Variants of a minibinder against RecX

The target was the regulatory protein RecX from Streptomycetaceae.

Target sequence: MERKPQKRGGSSESRASHEPPLDPGERARALCLRLLTGTPRTRRQLADALRKHEIPDDVAEHVLERFEDVGLIDDQAFANAWVESRHRGRGLARRALARELRHRGVEADLVTEAVGLLDPEQEEETARELVQRRLPGTRGLERDRRIRRLAGMLARKGYPEGMSLRVVRDALAAEGAIDDAEDAEGERWSWQSE

Starting binder sequence: SRRERYRRRLVRALAELKQQIFDKIEILLNMPGDSPAAKDRKQRLRELRDVVAGITDDVSDDELANIVATLRIIVWLLGKLIPRVRREIRRARQ

Modelled complex:
């Protein structure tokens, strides 16, 4: 009867006879938490990642349902937070935000609702701010090159072509009017001191 | 440099977001309720707290930016969860 000595040798560090390191559900929960805190992921992305890590589909779906039930997985909230974060942080317009959300697996109705939270007037105001920040850096360029540079920047951020051109032309016109007023004021001061 | 200023902003954001997450989780853990659903929620929140506590800035700039973006979403989700649980508690008392 030698069974007891065999078990005693592994009792503190061995997992052979009493406890696997984690049951499949506990492994899936731990992995899901790590995934949730590492990179922004939708439910579909989380499910794909769990499958990639060899979690059985039924276990993965159960774990995802548990996190959904408590409110830690919510694609609507993800989409809303994404829109706010990327618009404020990168100045992305609704078209670019919608593309990003669709790519990440957000359902079309949720994408539409989330980007709809971005007021069209707020979208245009951001475009004007982006242009104002870059306007001085283009002063050495000919006017047509300035327009192409600035409108191209807005296009890459998802702004419609018409809005982009309007915003850029407005900014250049306002810059010229300010420059002209400053020149006229300086000239008046100069000849008045004669 | 511009890259160093960007990383410093990310490190500050990480610290601020971690604190916001800890504060919101503490609010939720201190709420009354011992139903099976409330216990499950609190256990998931304790697990989330422990994982977030282990996050450091000893990662690449790209990884740090991803973590910061993810923690902003978590702050948003916890902000939604607090009023939801408060409504559940009020309904249970009625």
């Amino acid at each position: 009867m030698e069974r007891k000595p065999q078990k005693r040798g592994g009792s503190s560090e061995s997992r052979a006879s009493h406890e696997p390191p984690l049951d499949p559900g506990e492994r899936a929960r731990a992995l899901c938490l790590r995934l949730l805190t590492g990179t922004p992921r939708t439910r579909r992305q989380l499910a794909d990642a769990l499958r990639k890590h060899e979690i059985p589909d039924d276990v993965a779906e159960h774990v995802l349902e548990r996190f959904e039930d408590v409110g830690l997985i919510d694609d609507q909230a993800f989409a809303n937070a994404w829109v706010e974060s990327r618009h404020r942080g990168r100045g992305l317009a609704r078209r670019a935000l919608a593309r990003e959300l669709r790519h990440r697996g957000v359902e079309a109705d949720l994408v539409t609702e989330a980007v709809g939270l971005l007021d069209p007037e707020q979208e245009e105001e951001t475009a004007r701010e982006l242009v104002q920040r870059r306007l001085p850096g283009t002063r050495g360029l000919e006017r047509d090159r300035r327009i192409r540079r600035l409108a191209g920047m807005l296009a890459r951020k998802g702004y419609p072509e018409g809005m982009s051109l309007r915003v850029v032309r407005d900014a250049l016109a306002a810059e010229g009017a300010i420059d002209d007023a400053e020149d006229a004021e300086g000239e008046r001061w100069s000849w008045q001191s004669e | 440099s511009r890259r160093e200023r960007y990383r410093r902003r990310l490190v500050r954001a990480l610290a601020e977001l971690k604190q916001q997450i800890f504060d919101k989780i503490e609010i939720l853990l201190n709420m009354p309720g011992d139903s099976p659903a409330a216990k499950d929620r609190k256990q998931r929140l304790r697990e989330l707290r422990d994982v977030v506590a282990g996050i450091t800035d000893d990662v690449s700039d790209d990884e740090l930016a991803n973590i910061v973006a993810t923690l902003r979403i978590i702050v948003w989700l916890l902000g939604k969860l607090i009023p939801r649980v408060r409504r559940e508690i009020r309904r249970a008392r009625q």

All structures and outcomes here were computed, not measured, with each effect drawn from a comparison of predicted interfaces.

In the model, T70A appeared to leave the binder far worse at binding than the starting design, which served as the template, meaning the best design so far. Thr70, on the binder's third helix, had rested against target Thr37, Thr39 and Pro40 and hydrogen-bonded to the Thr39 backbone. Alanine lacks the hydroxyl for that bond, which this template may have needed, but the variant could not be placed reliably on the target.

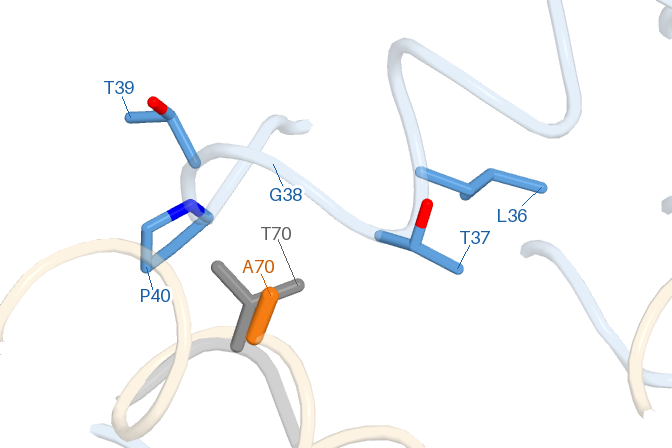
T70A is overlaid on the template's pose near target Thr37, Thr39 and Pro40, with the old side chain gray, the new one orange and target residues blue. Each close-up shows one of several predicted models, with close polar atoms joined by dashes; some don't hold up in repeat predictions, and the text doesn't count them.

The predicted grip of the D40E/I73L variant loosened greatly. Asp40, on the binder's second helix, had formed a salt bridge with target Arg66, while Ile73, on the third, had touched target Pro40, Phe78 and Ala81. Both replacements preserved chemical character while altering shape, yet no dependable complex emerged, and neither could be blamed alone.

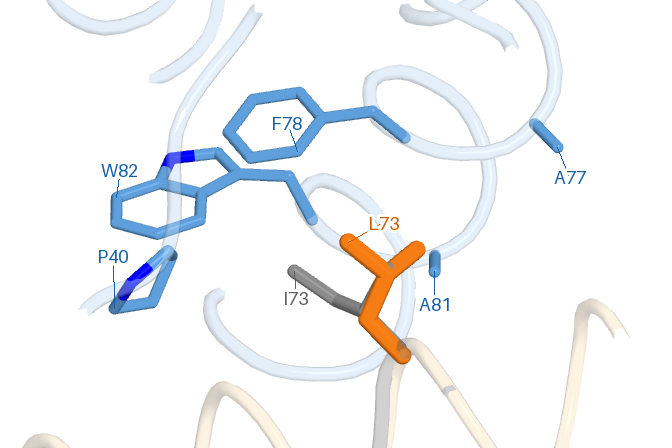
I73L is overlaid on the template's pose near target Pro40, Phe78 and Ala81.

R41L/A69M was evaluated for its effect on binding, and the prediction was unfavorable. On the binder's second helix, Leu41 met target Val70 as arginine had. On the third, Met69 reached target Pro40, Trp82 and Ser85, where alanine had only grazed Pro40. However, binder Leu48 lost target Leu72, so the new packing may have come at the expense of an existing hydrophobic contact.

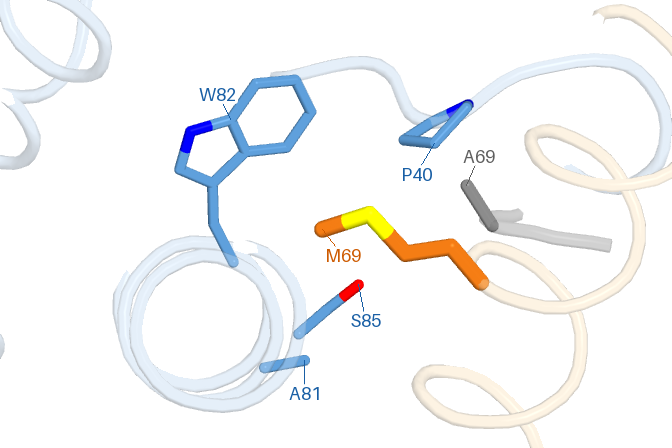
A69M is shown with target Pro40, Trp82 and Ser85.

The R41L/T70I variant was predicted to bind far worse. Isoleucine is branched like threonine but could not supply binder Thr70's hydrogen bond to target Thr39. That was a plausible cause, although the binder residue facing target Val70 also changed, and there was no trustworthy arrangement to inspect.

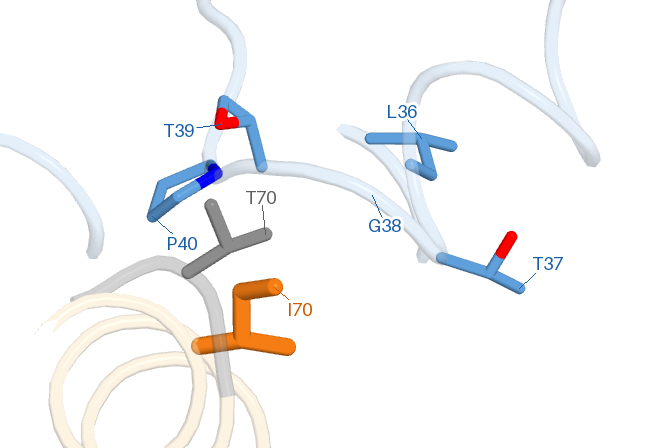
T70I is shown with target Thr37, Thr39 and Pro40.

What L78V/K80M produced was much weaker predicted binding. On the binder's third helix, Leu78 had only brushed target Leu72, whereas Lys80 had formed a salt bridge with Asp74 in a target loop. Uncharged methionine could not keep that pairing, which perhaps mattered, but the variant's placement was uncertain and neither replacement was tested separately.

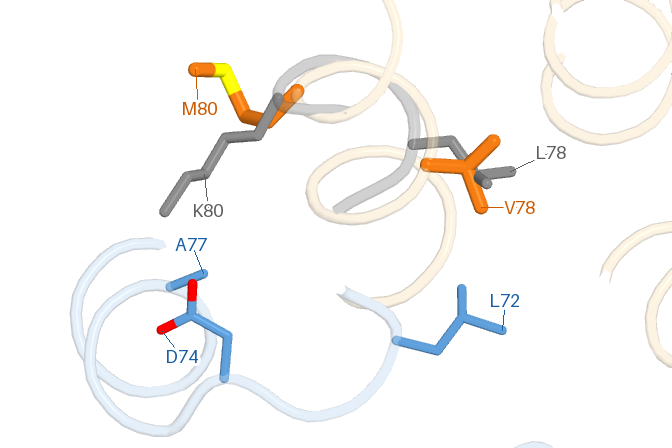
L78V/K80M is overlaid on the template's pose near target Leu72, Asp74 and Ala77.

As modelled, R41Y/L77F left the binder far worse at binding. Binder Arg41 had lain against target Val70, and binder Leu77 against target Leu72 and Ala77. One or both aromatic rings may have been too bulky for these sites, though the model settled on no clear complex that could confirm crowding.

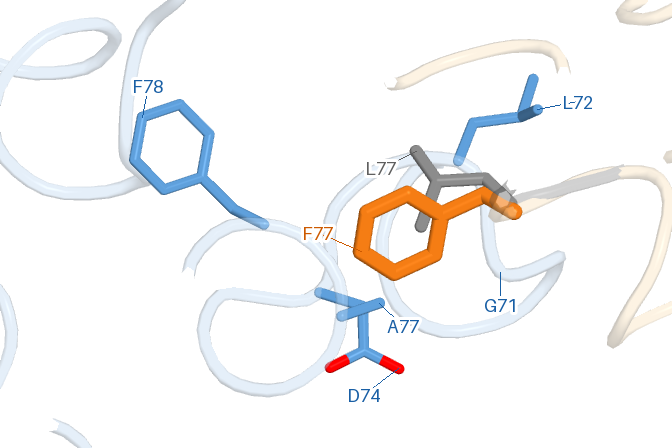
L77F is overlaid on the template's pose near target Leu72 and Ala77.

The computed grip of the R41M/R84L variant loosened sharply, and its position on the target became unclear. Arg84, on the binder's third helix, had hydrogen-bonded to the backbone of target Asp69, which a leucine side chain cannot do. The variant also shed positive charge at binder position 41, beside target Val70, so the cause remained unresolved.

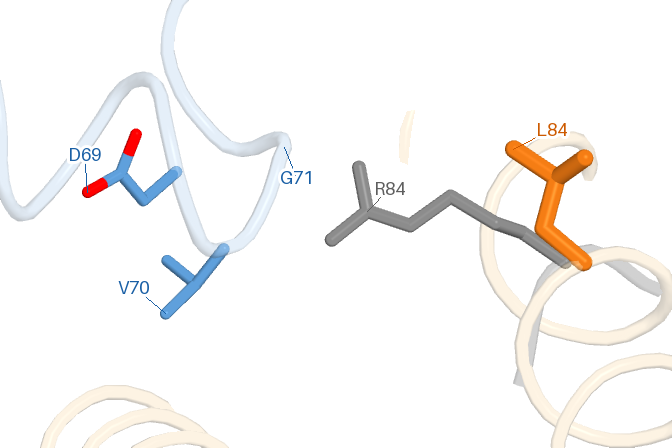
R84L is overlaid on the template's pose near target Asp69, Val70 and Gly71.

For N66H, the predicted effect on binding was strongly unfavorable. Asn66, on the binder's third helix, had only skimmed target Gly38, Thr39 and Pro40, where a helix gives way to a loop. A histidine ring might have fitted poorly there, but such light contacts did not explain so large a loss, and no reliable structure resulted.

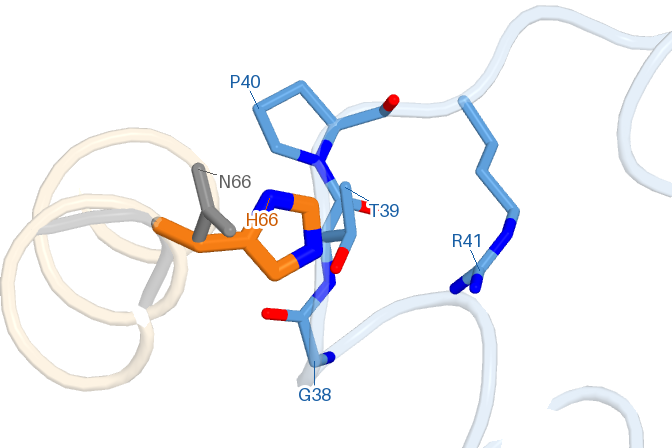
N66H is overlaid on the template's pose near target Gly38, Thr39 and Pro40.

The T70D/W76I variant was expected to bind far worse. Aspartate introduced a negative charge where binder Thr70 had met the target backbone, and isoleucine removed the broad ring that binder Trp76 had laid against target Asn80 and Ala81. Burying a charge or losing that surface could each have been costly, but the model gave no firm placement.

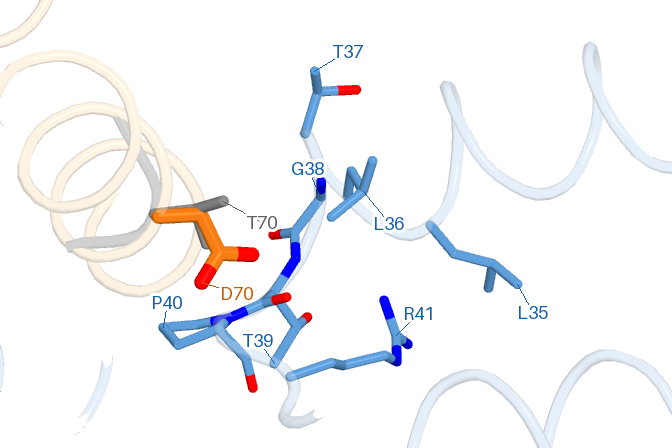
T70D is overlaid on the template's pose near target Thr37, Gly38, Thr39 and Pro40.

R44I/A69R produced tighter predicted binding and became the template. Arg44, on the binder's second helix, had touched target Phe67 and Val70 while sitting near the likewise positive target Arg29. Ile44 instead packed against target Arg66 and Phe67, and binder Glu47 exchanged its contact with target Leu33 for a salt bridge to Arg29. Binder Thr70 lost target Pro40, and binder Ile73 lost target Phe78. Since binder Arg69 found no lasting partner, trading repulsion for attraction seemed the likeliest explanation, although R44I was never tested alone.

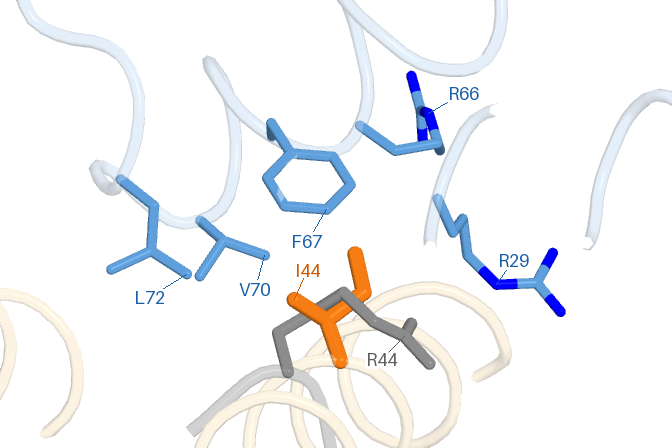
R44I is shown with target Arg29, Arg66, Phe67 and Val70.

In the model, R41L/I74F appeared to bind worse than the new template. Phe74, on the binder's third helix, kept isoleucine's contact with target Thr37 and added Leu36 and Leu72, while binder Leu41 stayed against target Val70. Yet binder Ile44 lost target Arg66, and binder Leu81 lost target Val70. Extra local packing may again have disturbed the fit elsewhere.

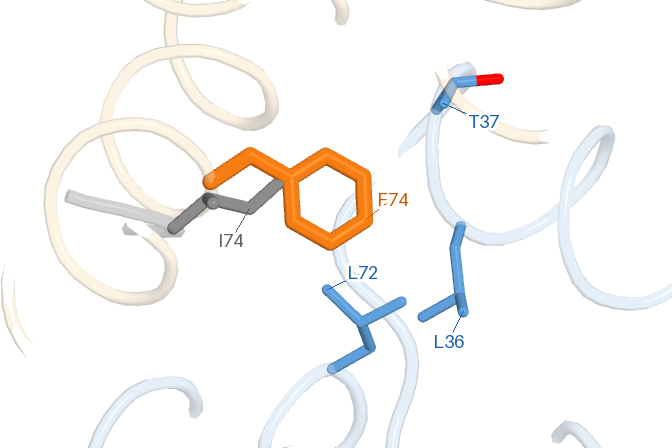
I74F is shown with target Leu36, Thr37 and Leu72.

When T70A was made on the R44I/A69R template, the predicted grip tightened, and the replacement was carried forward. Binder Ala70 gave up the hydrogen bond but still touched target Thr37 and Thr39. Binder Ile67 gained a backbone-to-backbone hydrogen bond with target Gly38, and binder Leu71 reached target Thr37, suggesting that the smaller side chain let the helix settle closer. The same replacement had fared very badly in the starting design, so its value evidently depended on the surrounding sequence.

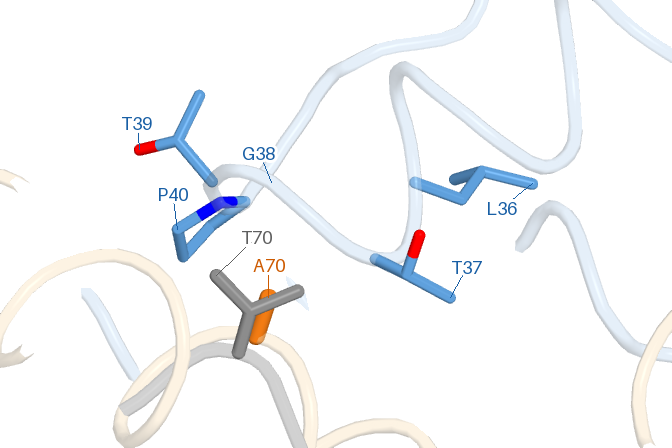
T70A is shown with target Thr37, Gly38 and Thr39.

R69A was evaluated next, and its predicted effect on binding was neutral, leaving the template unchanged. Binder Arg69 by now touched target Pro40, and alanine did the same. The long, charged side chain apparently added little there.

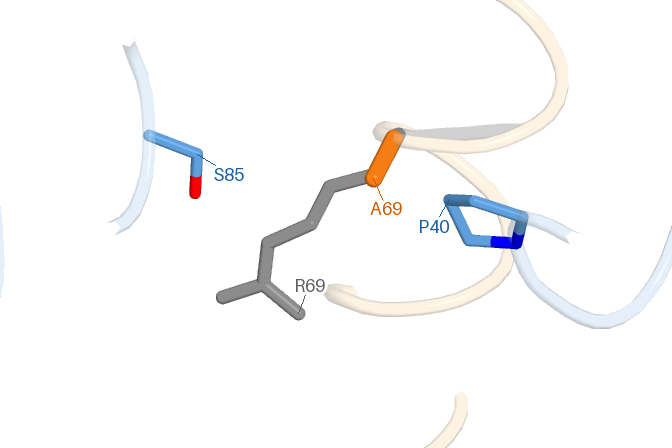
R69A is shown with target Pro40 and Ser85.

The D61S/I73N variant was predicted to bind about equally well and was not kept. Binder position 61, on the third helix, had no stable target contact with either side chain. Polar Asn73 only grazed target Pro40, where isoleucine had packed against Pro40 and Ala81. Binder Asn66 and Ile67 lost their hold on target Thr39 and Gly38, including the backbone bond, while binder Ile55 gained target Thr37, perhaps in compensation.

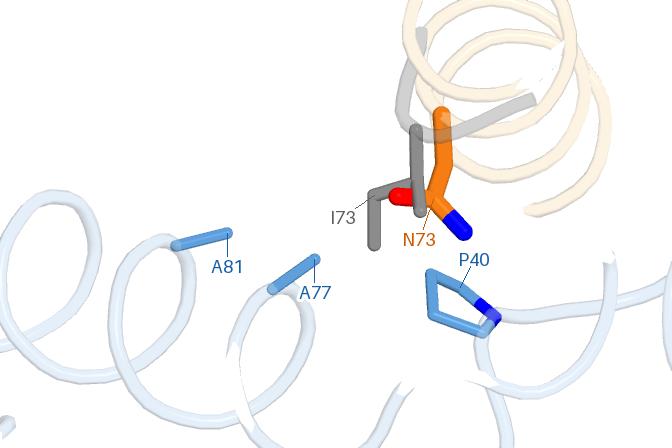
I73N is shown with target Pro40, Ala77 and Ala81.

What E47Q/I67R produced was essentially unaltered predicted binding, so the template stayed. Binder Gln47 traded the salt bridge with target Arg29 for a hydrogen bond to target Glu26, and binder Ile55 gained target Thr37. Binder Arg67 kept the bond to target Gly38, as suited an interaction made through the backbone. The salt bridge thus seemed replaceable.

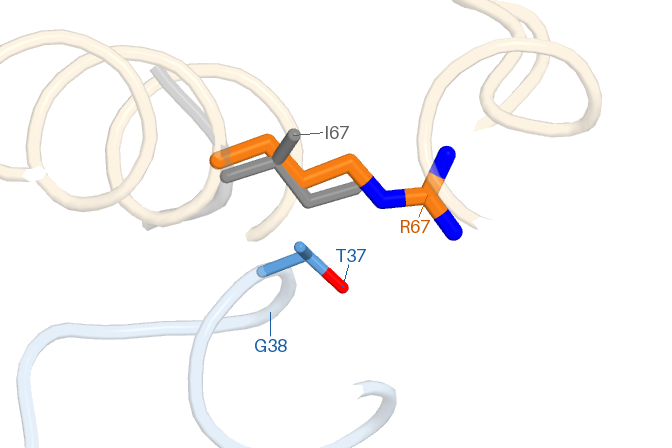
I67R is shown with target Thr37 and Gly38.

In the model, R69A/I73L appeared to leave the binder better at binding, and both replacements were kept. Binder Ala69 still touched target Pro40, while Leu73 met target Ala77 in place of isoleucine's Pro40 and Ala81. Because R69A alone had been neutral on this template, the gain probably came from leucine's different branching, alone or together with Ala69. I73L had fared far worse alongside D40E in the starting design, so the benefit was not general.

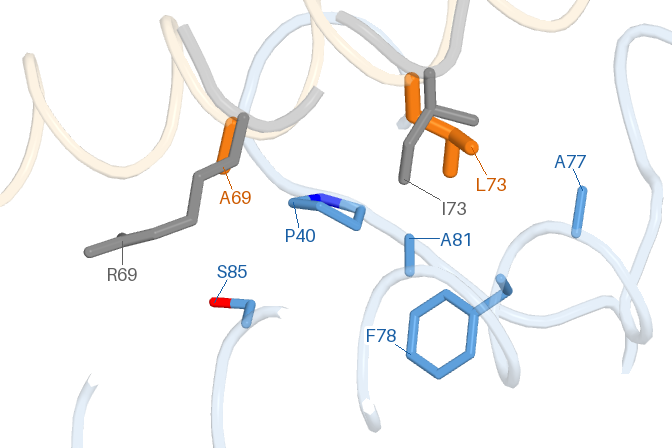
R69A/I73L is shown with target Pro40, Ala77 and Ala81.

That variant was the best overall, with far better predicted binding than the start. It carried R44I/T70A/I73L, position 69 having returned to alanine.

Final binder sequence: SRRERYRRRLVRALAELKQQIFDKIEILLNMPGDSPAAKDRKQILRELRDVVAGITDDVSDDELANIVAALRLIVWLLGKLIPRVRREIRRARQ

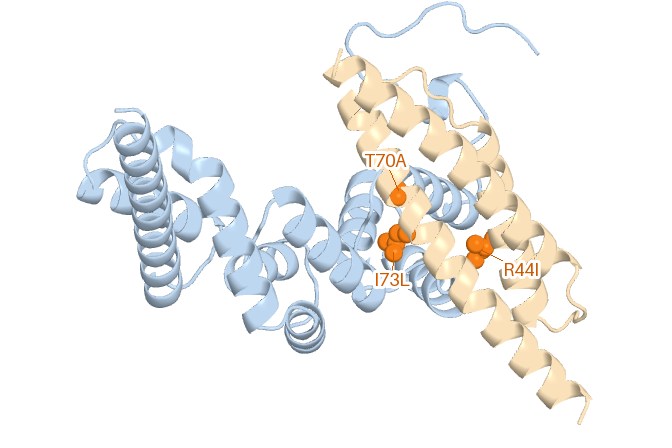
The final complex is shown with the target pale blue, the binder pale orange and side chains that differ from the start as orange spheres.

The predictions favored a binder that laid two helices across a largely nonpolar target surface. On the second helix, they favored an uncharged, hydrophobic residue at position 44, against target Arg66 and Phe67, over a positive charge near target Arg29. Binder Leu48 and Val51 covered target Leu33, Leu72 and Thr37, and position 47 accepted glutamate or glutamine. On the third helix, with Ile44 present, they favored a small alanine at 70 beside target Thr37 and Thr39, and leucine at 73 against target Ala77. Alanine sufficed at 69.

The predictions also favored retaining binder Asp40, Lys80 and Arg84, the polar partners of target Arg66, Asp74 and the Asp69 backbone, along with Arg41, though all were changed only in paired replacements. They argued against histidine at binder position 66 and, less directly, against phenylalanine at 74 or 77, where the original aliphatic side chains remained the safer choice.